# Fitting an antibody to a strand of Ferredoxin-1

A methionine on an exposed strand marked the site studied on Ferredoxin-1 from Aneurinibacillus. The binder was an antibody Fv. Every statement about structure or binding here came from computation, not experiment.

Target: MDTYNMYVRGQEKEIKASAKRTLLDAAAAARLPLLVGCKGGGCGVCKVRIIDGMIEHGFYSKSVLTDEERSAGYVLACQARPLSDVTIDL

Starting design: VH: EVQLVQSGAEVKKPGESLKISCRGSGYNFKHDFIGWVRQMPGKGLEWMGIIVPKYNVIRYSPSFQGQVTISADKSINTAYLQWSSLKASDTAMYYCARGEYDAGFVTYQLKYWGQGTLVTVSS VL: DIQMTQSPSSLSASVGDRVTITCRASQSNDHNRNWYQQKPGKTPKLLIYAAPILDSGVPSRFSGSGSGTDFTLTISSLQPEDFATYYCQQRFPGLRLSFGQGTKVEIK

Co-folded model of the target and the binder:
């Protein structure tokens, strides 16, 4: 049962998500405009903050996503797949 | 210090129900997950499943889906593993283990282990 | 589900020998690779996480390496206290994880 909802803080819309797709892909499918860069974890353009929920994160550069940013809940949407319902802050 | 204390050994007959526990101390469930691991006599470690109490997320290994129930009670820092009807093949040592995640990341490193609960199911 | 195969299933070696244990996943996955030690009658103990990182208090004679489908645990100079069974572990997408079958190391 790997179907989840993604929420954006301050918006009522439920965005369909799953562990099979990144948060960026889920947003694109729902026509939520997130910034898109290299999609490889090296540029930081797709950085968003997770307010609530769990994710699995793929490759990233520590110069792009620092340990301090990770502790504050920042992720690269192009590398993050949800493990629960998630709420993001844009 | 972080500790996981499991309920004591059980001797049961086939068809009986059983619920064993894993109580944590020295940490808060807010930032961890509890996994269950089976070890049959003379055999290796088998992953059974995971619970993340903060998000009420439960995932079973395919071999154990429908065979056991994993649950938790956050108010007493306790995770549970439960059978509705035991089989002789359920005879094994059962460990709970704690892992952690950071800011939505899950690493699966099982740093802290309970002492194990030996379950013996025989006629 | 992704399966893990360890080799060898058992081995005997002398104190001071170099020992290598290999773990192979059925699919390529470069996520965290962990190793555990279990001595007879004892609970498992984490040795290496997110290889090659040693857990605190683990002797430097233990090391982990590898990528793709293959990864290894090496004990550079086997000691008497290293008699144990060793398990690899890898996580997979969707809160799934698997252990290898184990490798029993016996000291001659």
């Amino acid at each position: 049962m790997d179907t989840y909802n993604m929420y954006v803080r301050g918006q009522e819309k439920e965005i369909k998500a799953s562990a099979k797709r990144t948060l960026l892909d889920a947003a694109a499918a729902a026509r939520l405009p997130l910034l898109v860069g290299c999609k490889g974890g090296g540029c930081g353009v797709c950085k968003v903050r997770i307010i609530d929920g769990m994710i699995e994160h793929g490759f990233y550069s520590k110069s792009v996503l620092t340990d301090e940013e990770r502790s504050a809940g920042y992720v690269l949407a192009c590398q993050a797949r949800p493990l629960s319902d998630v709420t993001i802050d844009l | 210090e972080v500790q996981l204390v499991q309920s004591g050994a059980e001797v049961k007959k086939p068809g009986e129900s059983l619920k064993i526990s894993c109580r944590g101390s020295g940490y808060n469930f807010k930032h961890d997950f509890i996994g269950w691991v089976r070890q049959m006599p003379g055999k290796g470690l088998e992953w059974m499943g995971i619970i993340v109490p903060k998000y009420n997320v439960i995932r079973y290994s395919p071999s154990f889906q429908g065979q056991v129930t994993i649950s938790a009670d956050k108010s007493i820092n306790t995770a549970y593993l439960q059978w509705s009807s035991l089989k002789a093949s359920d005879t094994a040592m059962y460990y709970c283990a704690r892992g952690e995640y950071d800011a939505g990341f899950v690493t699966y490193q099982l740093k802290y282990w309970g002492q194990g609960t030996l379950v013996t199911v025989s006629s | 589900d992704i399966q893990m195969t360890q080799s060898p299933s058992s081995l005997s070696a002398s104190v001071g020998d170099r020992v290598t244990i290999t773990c192979r996943a059925s699919q390529s996955n470069d996520h965290n690779r962990n190793w555990y030690q279990q001595k007879p009658g004892k609970t498992p103990k984490l040795l290496i996480y997110a290889a090659p990182i040693l857990d605190s208090g683990v002797p430097s004679r233990f090391s982990g390496s590898g990528s793709g489908t293959d990864f290894t645990l090496t004990i550079s100079s086997l000691q008497p206290e290293d008699f144990a069974t060793y398990y690899c572990q890898q996580r997979f997408p969707g809160l799934r994880l698997s252990f290898g079958q184990g490798t029993k190391v016996e000291i001659k």

Numbering is sequential along each chain, not an antibody scheme. Binder residues are marked heavy or light, and all others are the target's.

Initially, heavy Val52 and heavy Tyr55 lay against Met54, while heavy Phe105 covered Ile55, His57, Arg70 and Val75. Salt bridges joined heavy Arg59 to Asp2 and light Arg91 to Glu56.

## 1. Heavy V52Q, A103G and F105V

When heavy V52Q, A103G and F105V were applied, predicted binding went up. In CDR-H2, heavy Gln52 still met Met54. In CDR-H3, heavy Gly103 remained marginal, and heavy Val105 only grazed Arg70.

The pose shifted, breaking both salt bridges and a backbone hydrogen bond to Ile55, but bringing heavy Val57 and heavy Tyr101 onto Met54. That nonpolar packing may have compensated. All three substitutions were kept.

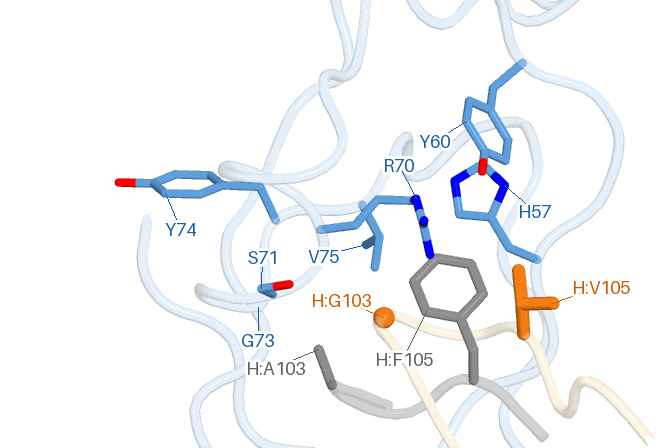
Heavy F105V and A103G near His57, Arg70 and Val75, with old side chains gray, new ones orange and target residues blue. The close-ups each come from a single predicted structure, whose polar contacts are dashed; only those that persist from model to model count as bonds in the text.

## 2. Heavy Y101R and D102L, light P93K

In models of the complex, the variant with heavy Y101R and D102L plus light P93K bound far less favorably than the best design so far. Heavy Tyr101 had covered Met54 and hydrogen-bonded to the Ile55 backbone, heavy Asp102 had paired with Arg70, and light Pro93 had brushed Glu56. No reliable pose emerged to show which change mattered.

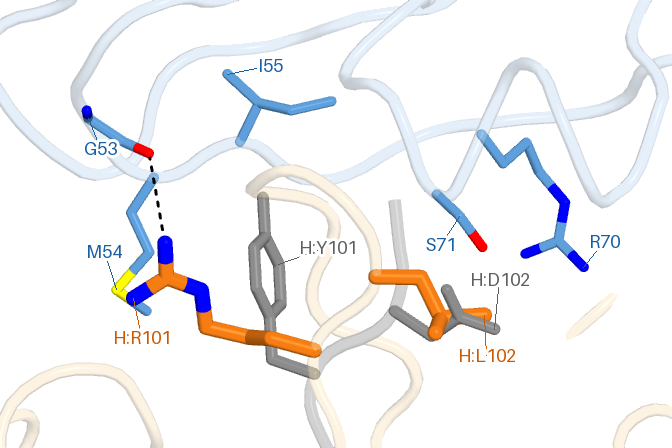
Heavy Y101R and D102L beside Met54, Ile55 and Arg70.

## 3. Heavy K54T and G103L, light P93I

Introduced together, heavy K54T and G103L and light P93I compromised predicted affinity. None of the original residues had made more than glancing contact, and the new pose was uncertain, so contacts did not explain the decline.

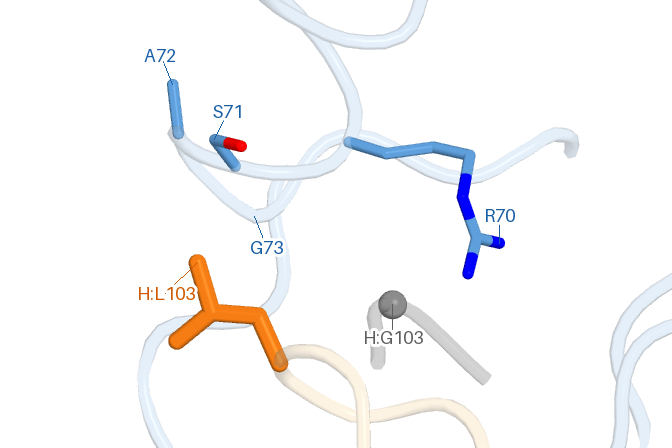
Heavy G103L near Arg70, Ser71 and Gly73.

## 4. Heavy Y55H and G104R, light G94S

Carrying heavy Y55H and G104R with light G94S, the binder was predicted to bind far worse. Heavy Tyr55 had hydrogen-bonded to Asp52 and the Gly53 backbone. Through their own backbones, heavy Gly104 had bonded to His57 and light Gly94 to Glu56. These bonds may have been disturbed, but the variant could not be placed confidently.

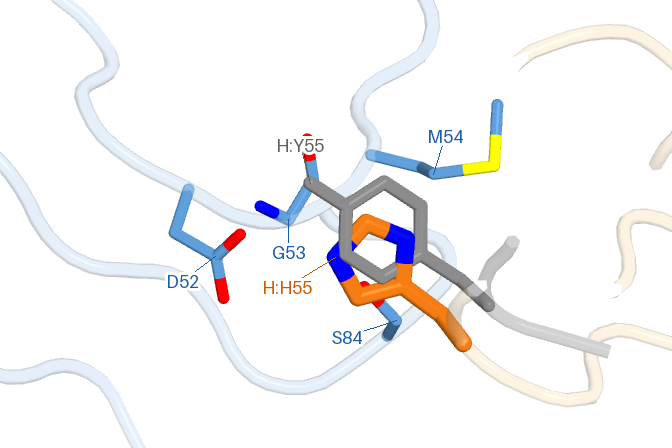
Heavy Y55H beside Asp52, Gly53 and Met54.

## 5. Heavy Y101R and G103R, light F92L

With heavy Y101R and G103R and light F92L applied, computed binding fell steeply. Light Phe92 had only skimmed Glu56. The arginines removed a ring from Met54 and added positive charge near Arg70, both plausible costs, although no dependable pose confirmed either.

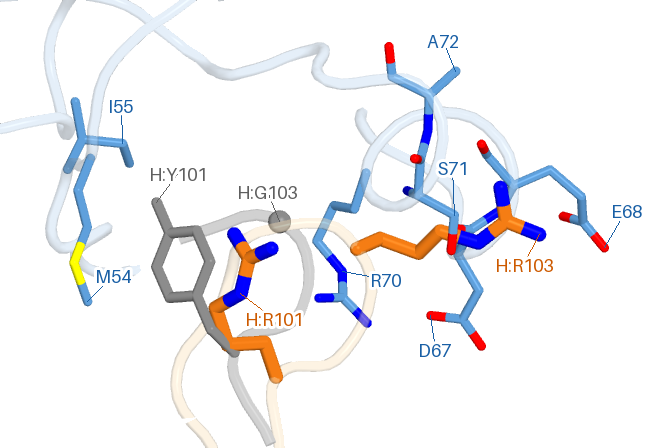
Heavy G103R and Y101R, overlaid on the earlier pose, near Met54 and Arg70.

## 6. Heavy D102I

In the modelled complex, heavy D102I bound more favorably than the best design so far and was kept. Its backbone hydrogen bond to Arg70 survived, while the salt bridge disappeared and heavy Val57 left Met54. Lost contacts alone could not explain a gain. Perhaps the charge pair had never repaid the cost of stripping water from the aspartate.

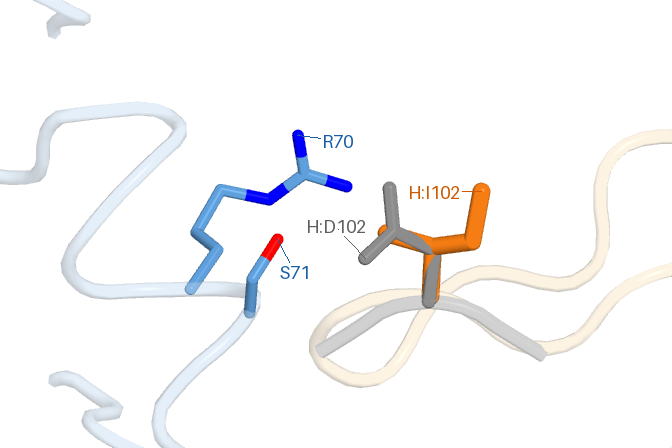
Heavy D102I next to Arg70 and Ser71.

## 7. Light R91K, G94Y and L95G

Introduced into CDR-L3, light R91K, G94Y and L95G severely compromised predicted affinity. Light Arg91 had no stable contact by then, but light Gly94 and light Leu95 had held Glu56 through their backbones. The leucine had also rested on Leu83, packing that glycine could hardly replace. The new pose was unresolved.

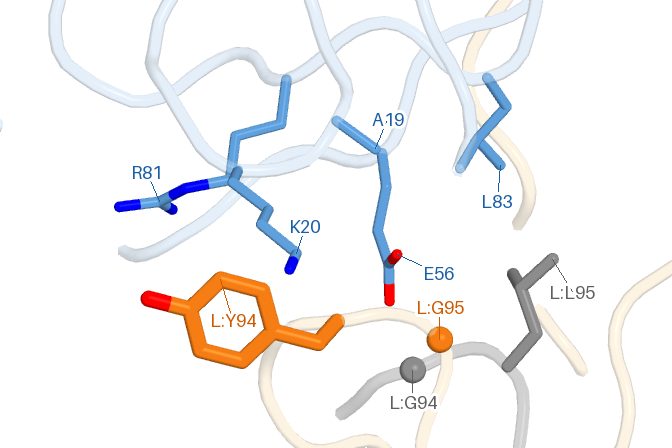
Light G94Y and L95G near Glu56 and Leu83.

## 8. Heavy Y55N, Y101I and I102E

Carrying heavy Y55N, Y101I and I102E, the binder was expected to bind far worse. Heavy Asn55 scarcely reached Asp52 and Gly53, whereas heavy Ile101 still met Met54 and heavy Glu102 kept the backbone bond to Arg70. The pose moved, gaining a salt bridge to Asp52 but losing hydrogen bonds to Glu56 and His57. Losing heavy Tyr55 was a plausible cause, though not an isolated one.

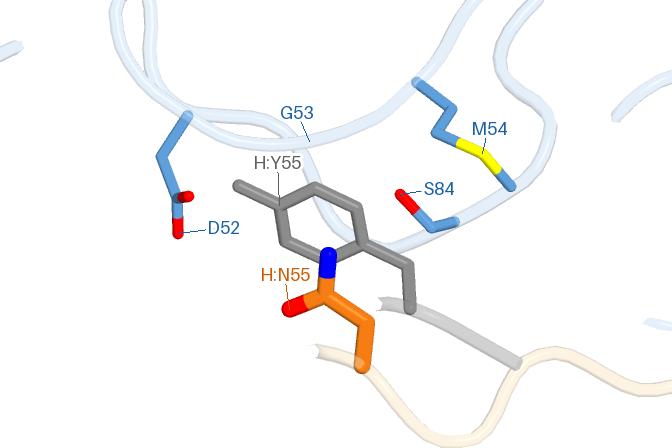
Heavy Y55N beside Asp52, Gly53 and Met54.

## 9. Heavy R59I, Y101F and I102W, light L95T

When heavy R59I, Y101F and I102W were applied with light L95T, predicted binding dropped sharply. Heavy Arg59 had been peripheral. Heavy Phe101 lacked the hydroxyl that had bonded to Ile55, heavy Trp102 added bulk, and light Thr95 offered Leu83 less nonpolar surface. Without a trustworthy pose, these remained possible explanations only.

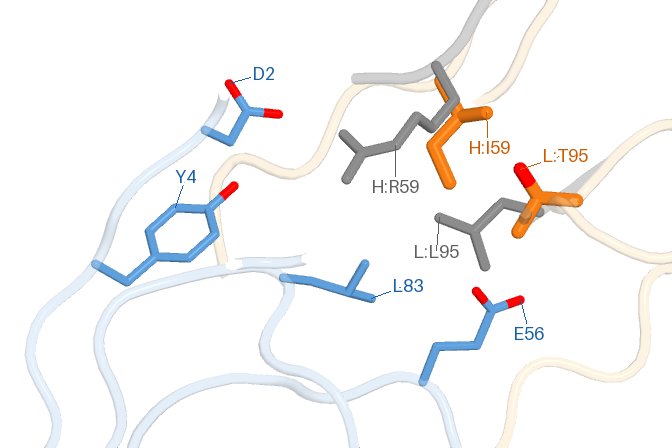
Light L95T and heavy R59I, overlaid on the earlier pose, near Asp2, Tyr4 and Leu83.

## 10. Heavy Y101I, light H31D and F92D

In the computed complex, heavy Y101I with light H31D and F92D bound more favorably than the best design so far. Heavy Ile101 stayed on Met54 without bonding to Ile55, and neither aspartate held a steady contact.

The pose shifted, pairing heavy Lys54 with Asp52 and heavy Arg59 with Asp2. Heavy Val57 returned to Met54 as heavy Phe33 left it, and heavy Gly104 switched its backbone bond from His57 to Ile55. The benefit may therefore have been indirect. All three substitutions were carried forward.

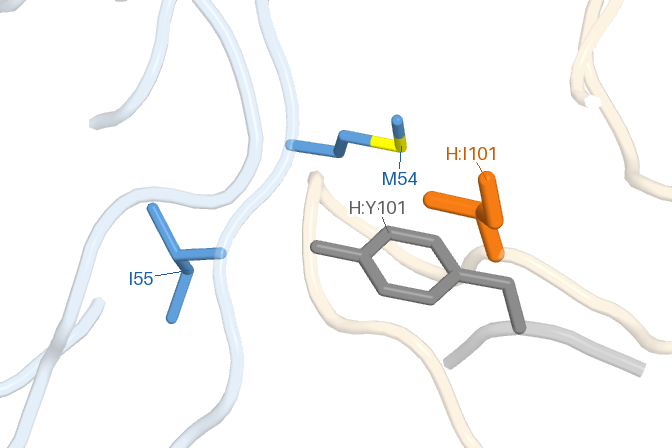
Heavy Y101I beside Met54 and Ile55.

## 11. Heavy Y55H, G103S and G104I, light D92E

Introduced together, heavy Y55H, G103S and G104I and light D92E greatly weakened predicted affinity. Heavy Ser103 reached Ser71 and Gly73, heavy Ile104 nestled against Ile50, Gly53 and Ile55, and light Glu92 brushed Glu56. However, heavy His55 lost the tyrosine's hydrogen bonds and Met54 packing, which may have outweighed those additions.

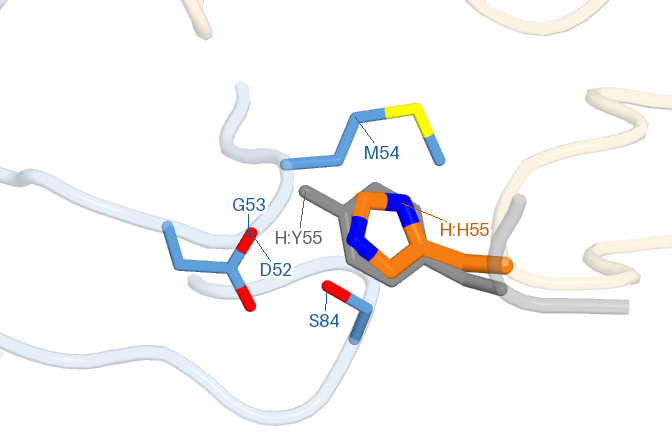
Heavy Y55H among Asp52, Gly53, Met54 and Ser84.

## 12. Heavy G103S

Carrying heavy G103S alone, the binder was predicted to bind worse. Serine replaced glancing contacts with packing on Arg70 and hydrogen bonds to Arg70 and Ser71, but heavy Val105 came off His57. Glycine may have permitted a loop shape that suited its neighbors, consistent with the earlier leucine and arginine variants.

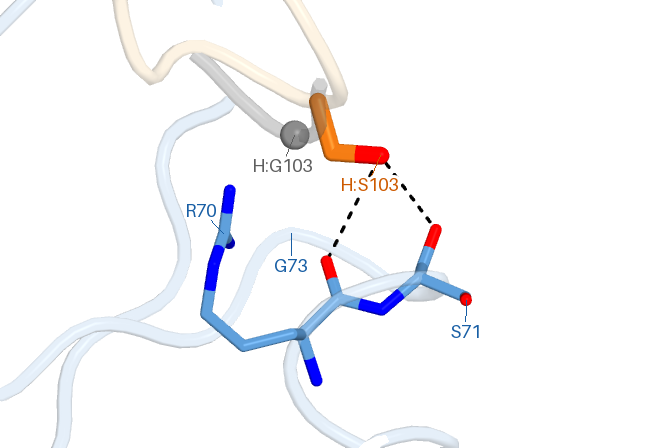
Heavy G103S near Arg70, Ser71 and Gly73.

## 13. Heavy I101R, I102W and V105M

Once heavy I101R, I102W and V105M were applied, modelled binding went far down. Heavy Arg101 still lay on Met54, heavy Trp102 traded its backbone bond for packing against Asp67 and Arg70, and heavy Met105 additionally reached Tyr60. Heavy Tyr55 stopped packing against Asp52. Charge beside the nonpolar methionine may have hurt, as every variant with heavy Arg101 fared badly, though none isolated it.

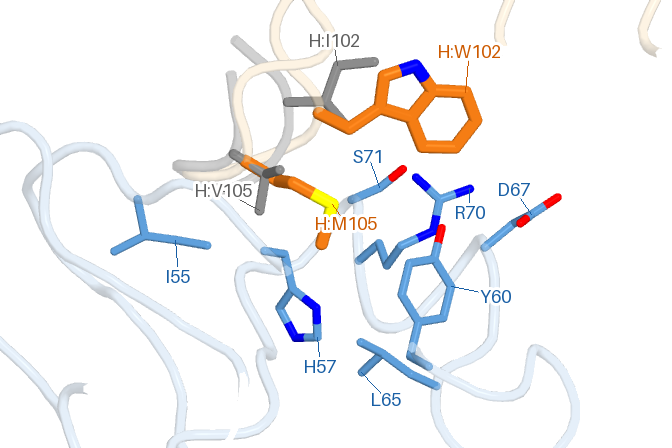
Heavy V105M and I102W near His57, Tyr60, Asp67 and Arg70.

## 14. Heavy G104V and T107E, light D30Y and N32F

In models of the complex, heavy G104V and T107E with light D30Y and N32F bound more favorably than the best design so far. Heavy Val104 kept the backbone bond to Ile55 and added packing against Ile50, Gly53 and Ile55. From previously unengaged positions, heavy Glu107 formed a salt bridge with Arg70 and light Phe32, in CDR-L1, covered Gly58. Light Tyr30 found no steady partner.

Heavy Ile102 also settled onto Arg70, while heavy Lys54 lost its salt bridge and heavy Tyr55 left Ser84. The new packing and charge pairing probably outweighed these losses, and all four substitutions were kept.

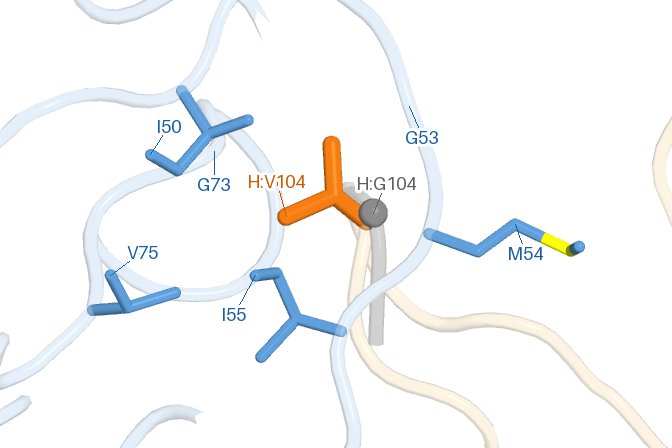
Heavy G104V beside Ile50, Gly53 and Ile55.

## 15. Heavy Q52M and Y55L, light P93N

Introduced into the binder, heavy Q52M and Y55L and light P93N gave a much lower predicted affinity. Heavy Met52 stayed on Met54, but heavy Val57 left it, and light Asn93 lost a faint contact with Glu56. Heavy Leu55 met Met54 and Ser84 without hydrogen-bonding to Asp52 or Gly53, suggesting that nonpolar bulk alone could not replace tyrosine.

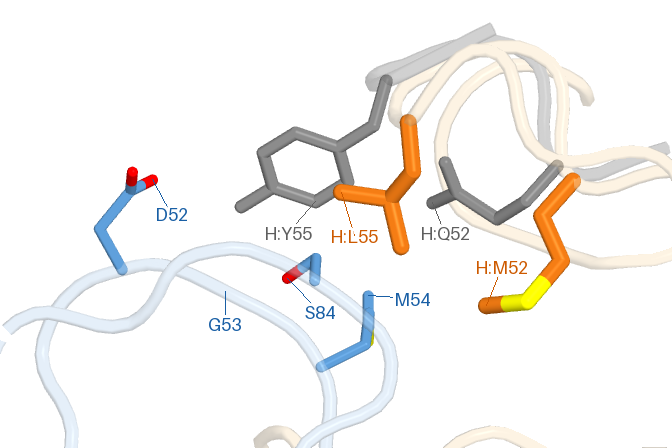
Heavy Y55L and Q52M near Asp52, Gly53 and Met54.

## 16. Heavy Q52T

Carrying heavy Q52T, the binder was predicted to bind about as well as the best design so far. Threonine lay against Met54 as glutamine had, suggesting some tolerance at this position. Glutamine was retained.

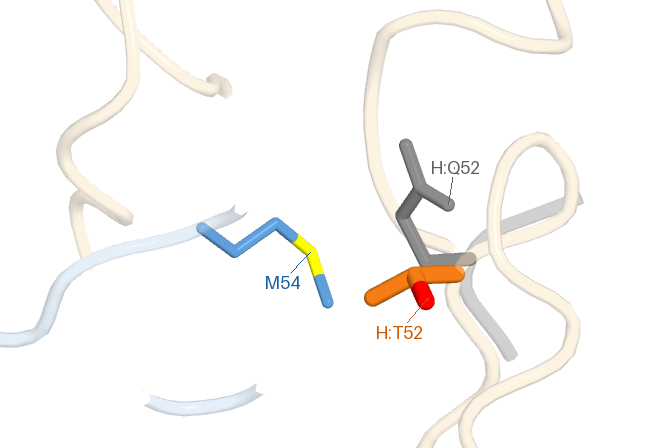
Heavy Q52T beside Met54.

## What the predictions favored

The best design came from round 14 and also carried the substitutions of rounds 1, 6 and 10. Its interface was confidently modelled, and its predicted binding was far better than the start's.

Final design: VH: EVQLVQSGAEVKKPGESLKISCRGSGYNFKHDFIGWVRQMPGKGLEWMGIIQPKYNVIRYSPSFQGQVTISADKSINTAYLQWSSLKASDTAMYYCARGEIIGVVVEYQLKYWGQGTLVTVSS VL: DIQMTQSPSSLSASVGDRVTITCRASQSNYDFRNWYQQKPGKTPKLLIYAAPILDSGVPSRFSGSGSGTDFTLTISSLQPEDFATYYCQQRDPGLRLSFGQGTKVEIK

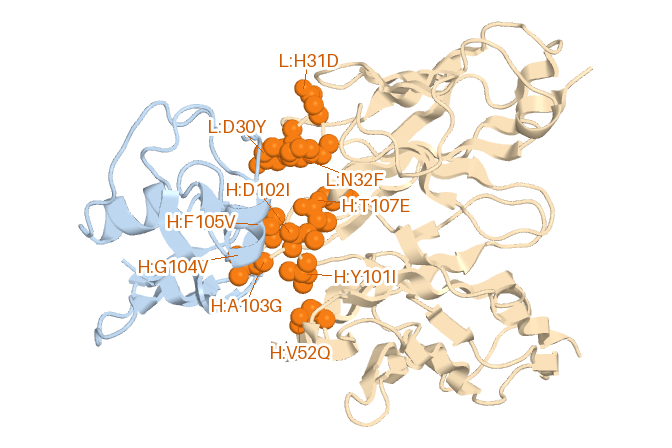
The whole final complex, with the target pale blue, the binder pale orange and side chains that differ from the start as orange spheres.

The predictions favored a largely nonpolar collar around Met54, formed by heavy Val57, Ile101 and Val106, with glutamine or threonine at heavy 52. They also favored heavy Tyr55, which combined ring packing with hydrogen bonds to Asp52 and Gly53.

In CDR-H3, the preferred design had glycine at heavy 103 and branched nonpolar residues at heavy 102, 104 and 105, with backbone bonds from heavy Val104 and heavy Val106 to Ile55. Around this core, heavy Arg59 paired with Asp2, heavy Glu107 with Arg70 and heavy Tyr108 with Glu56, while light Phe32 covered Gly58 and light Leu95 covered Leu83.

The predictions disfavored replacing heavy Tyr55, putting arginine at heavy 101 or tryptophan at heavy 102, and adding a side chain at heavy 103. Of these, only heavy G103S was tested alone.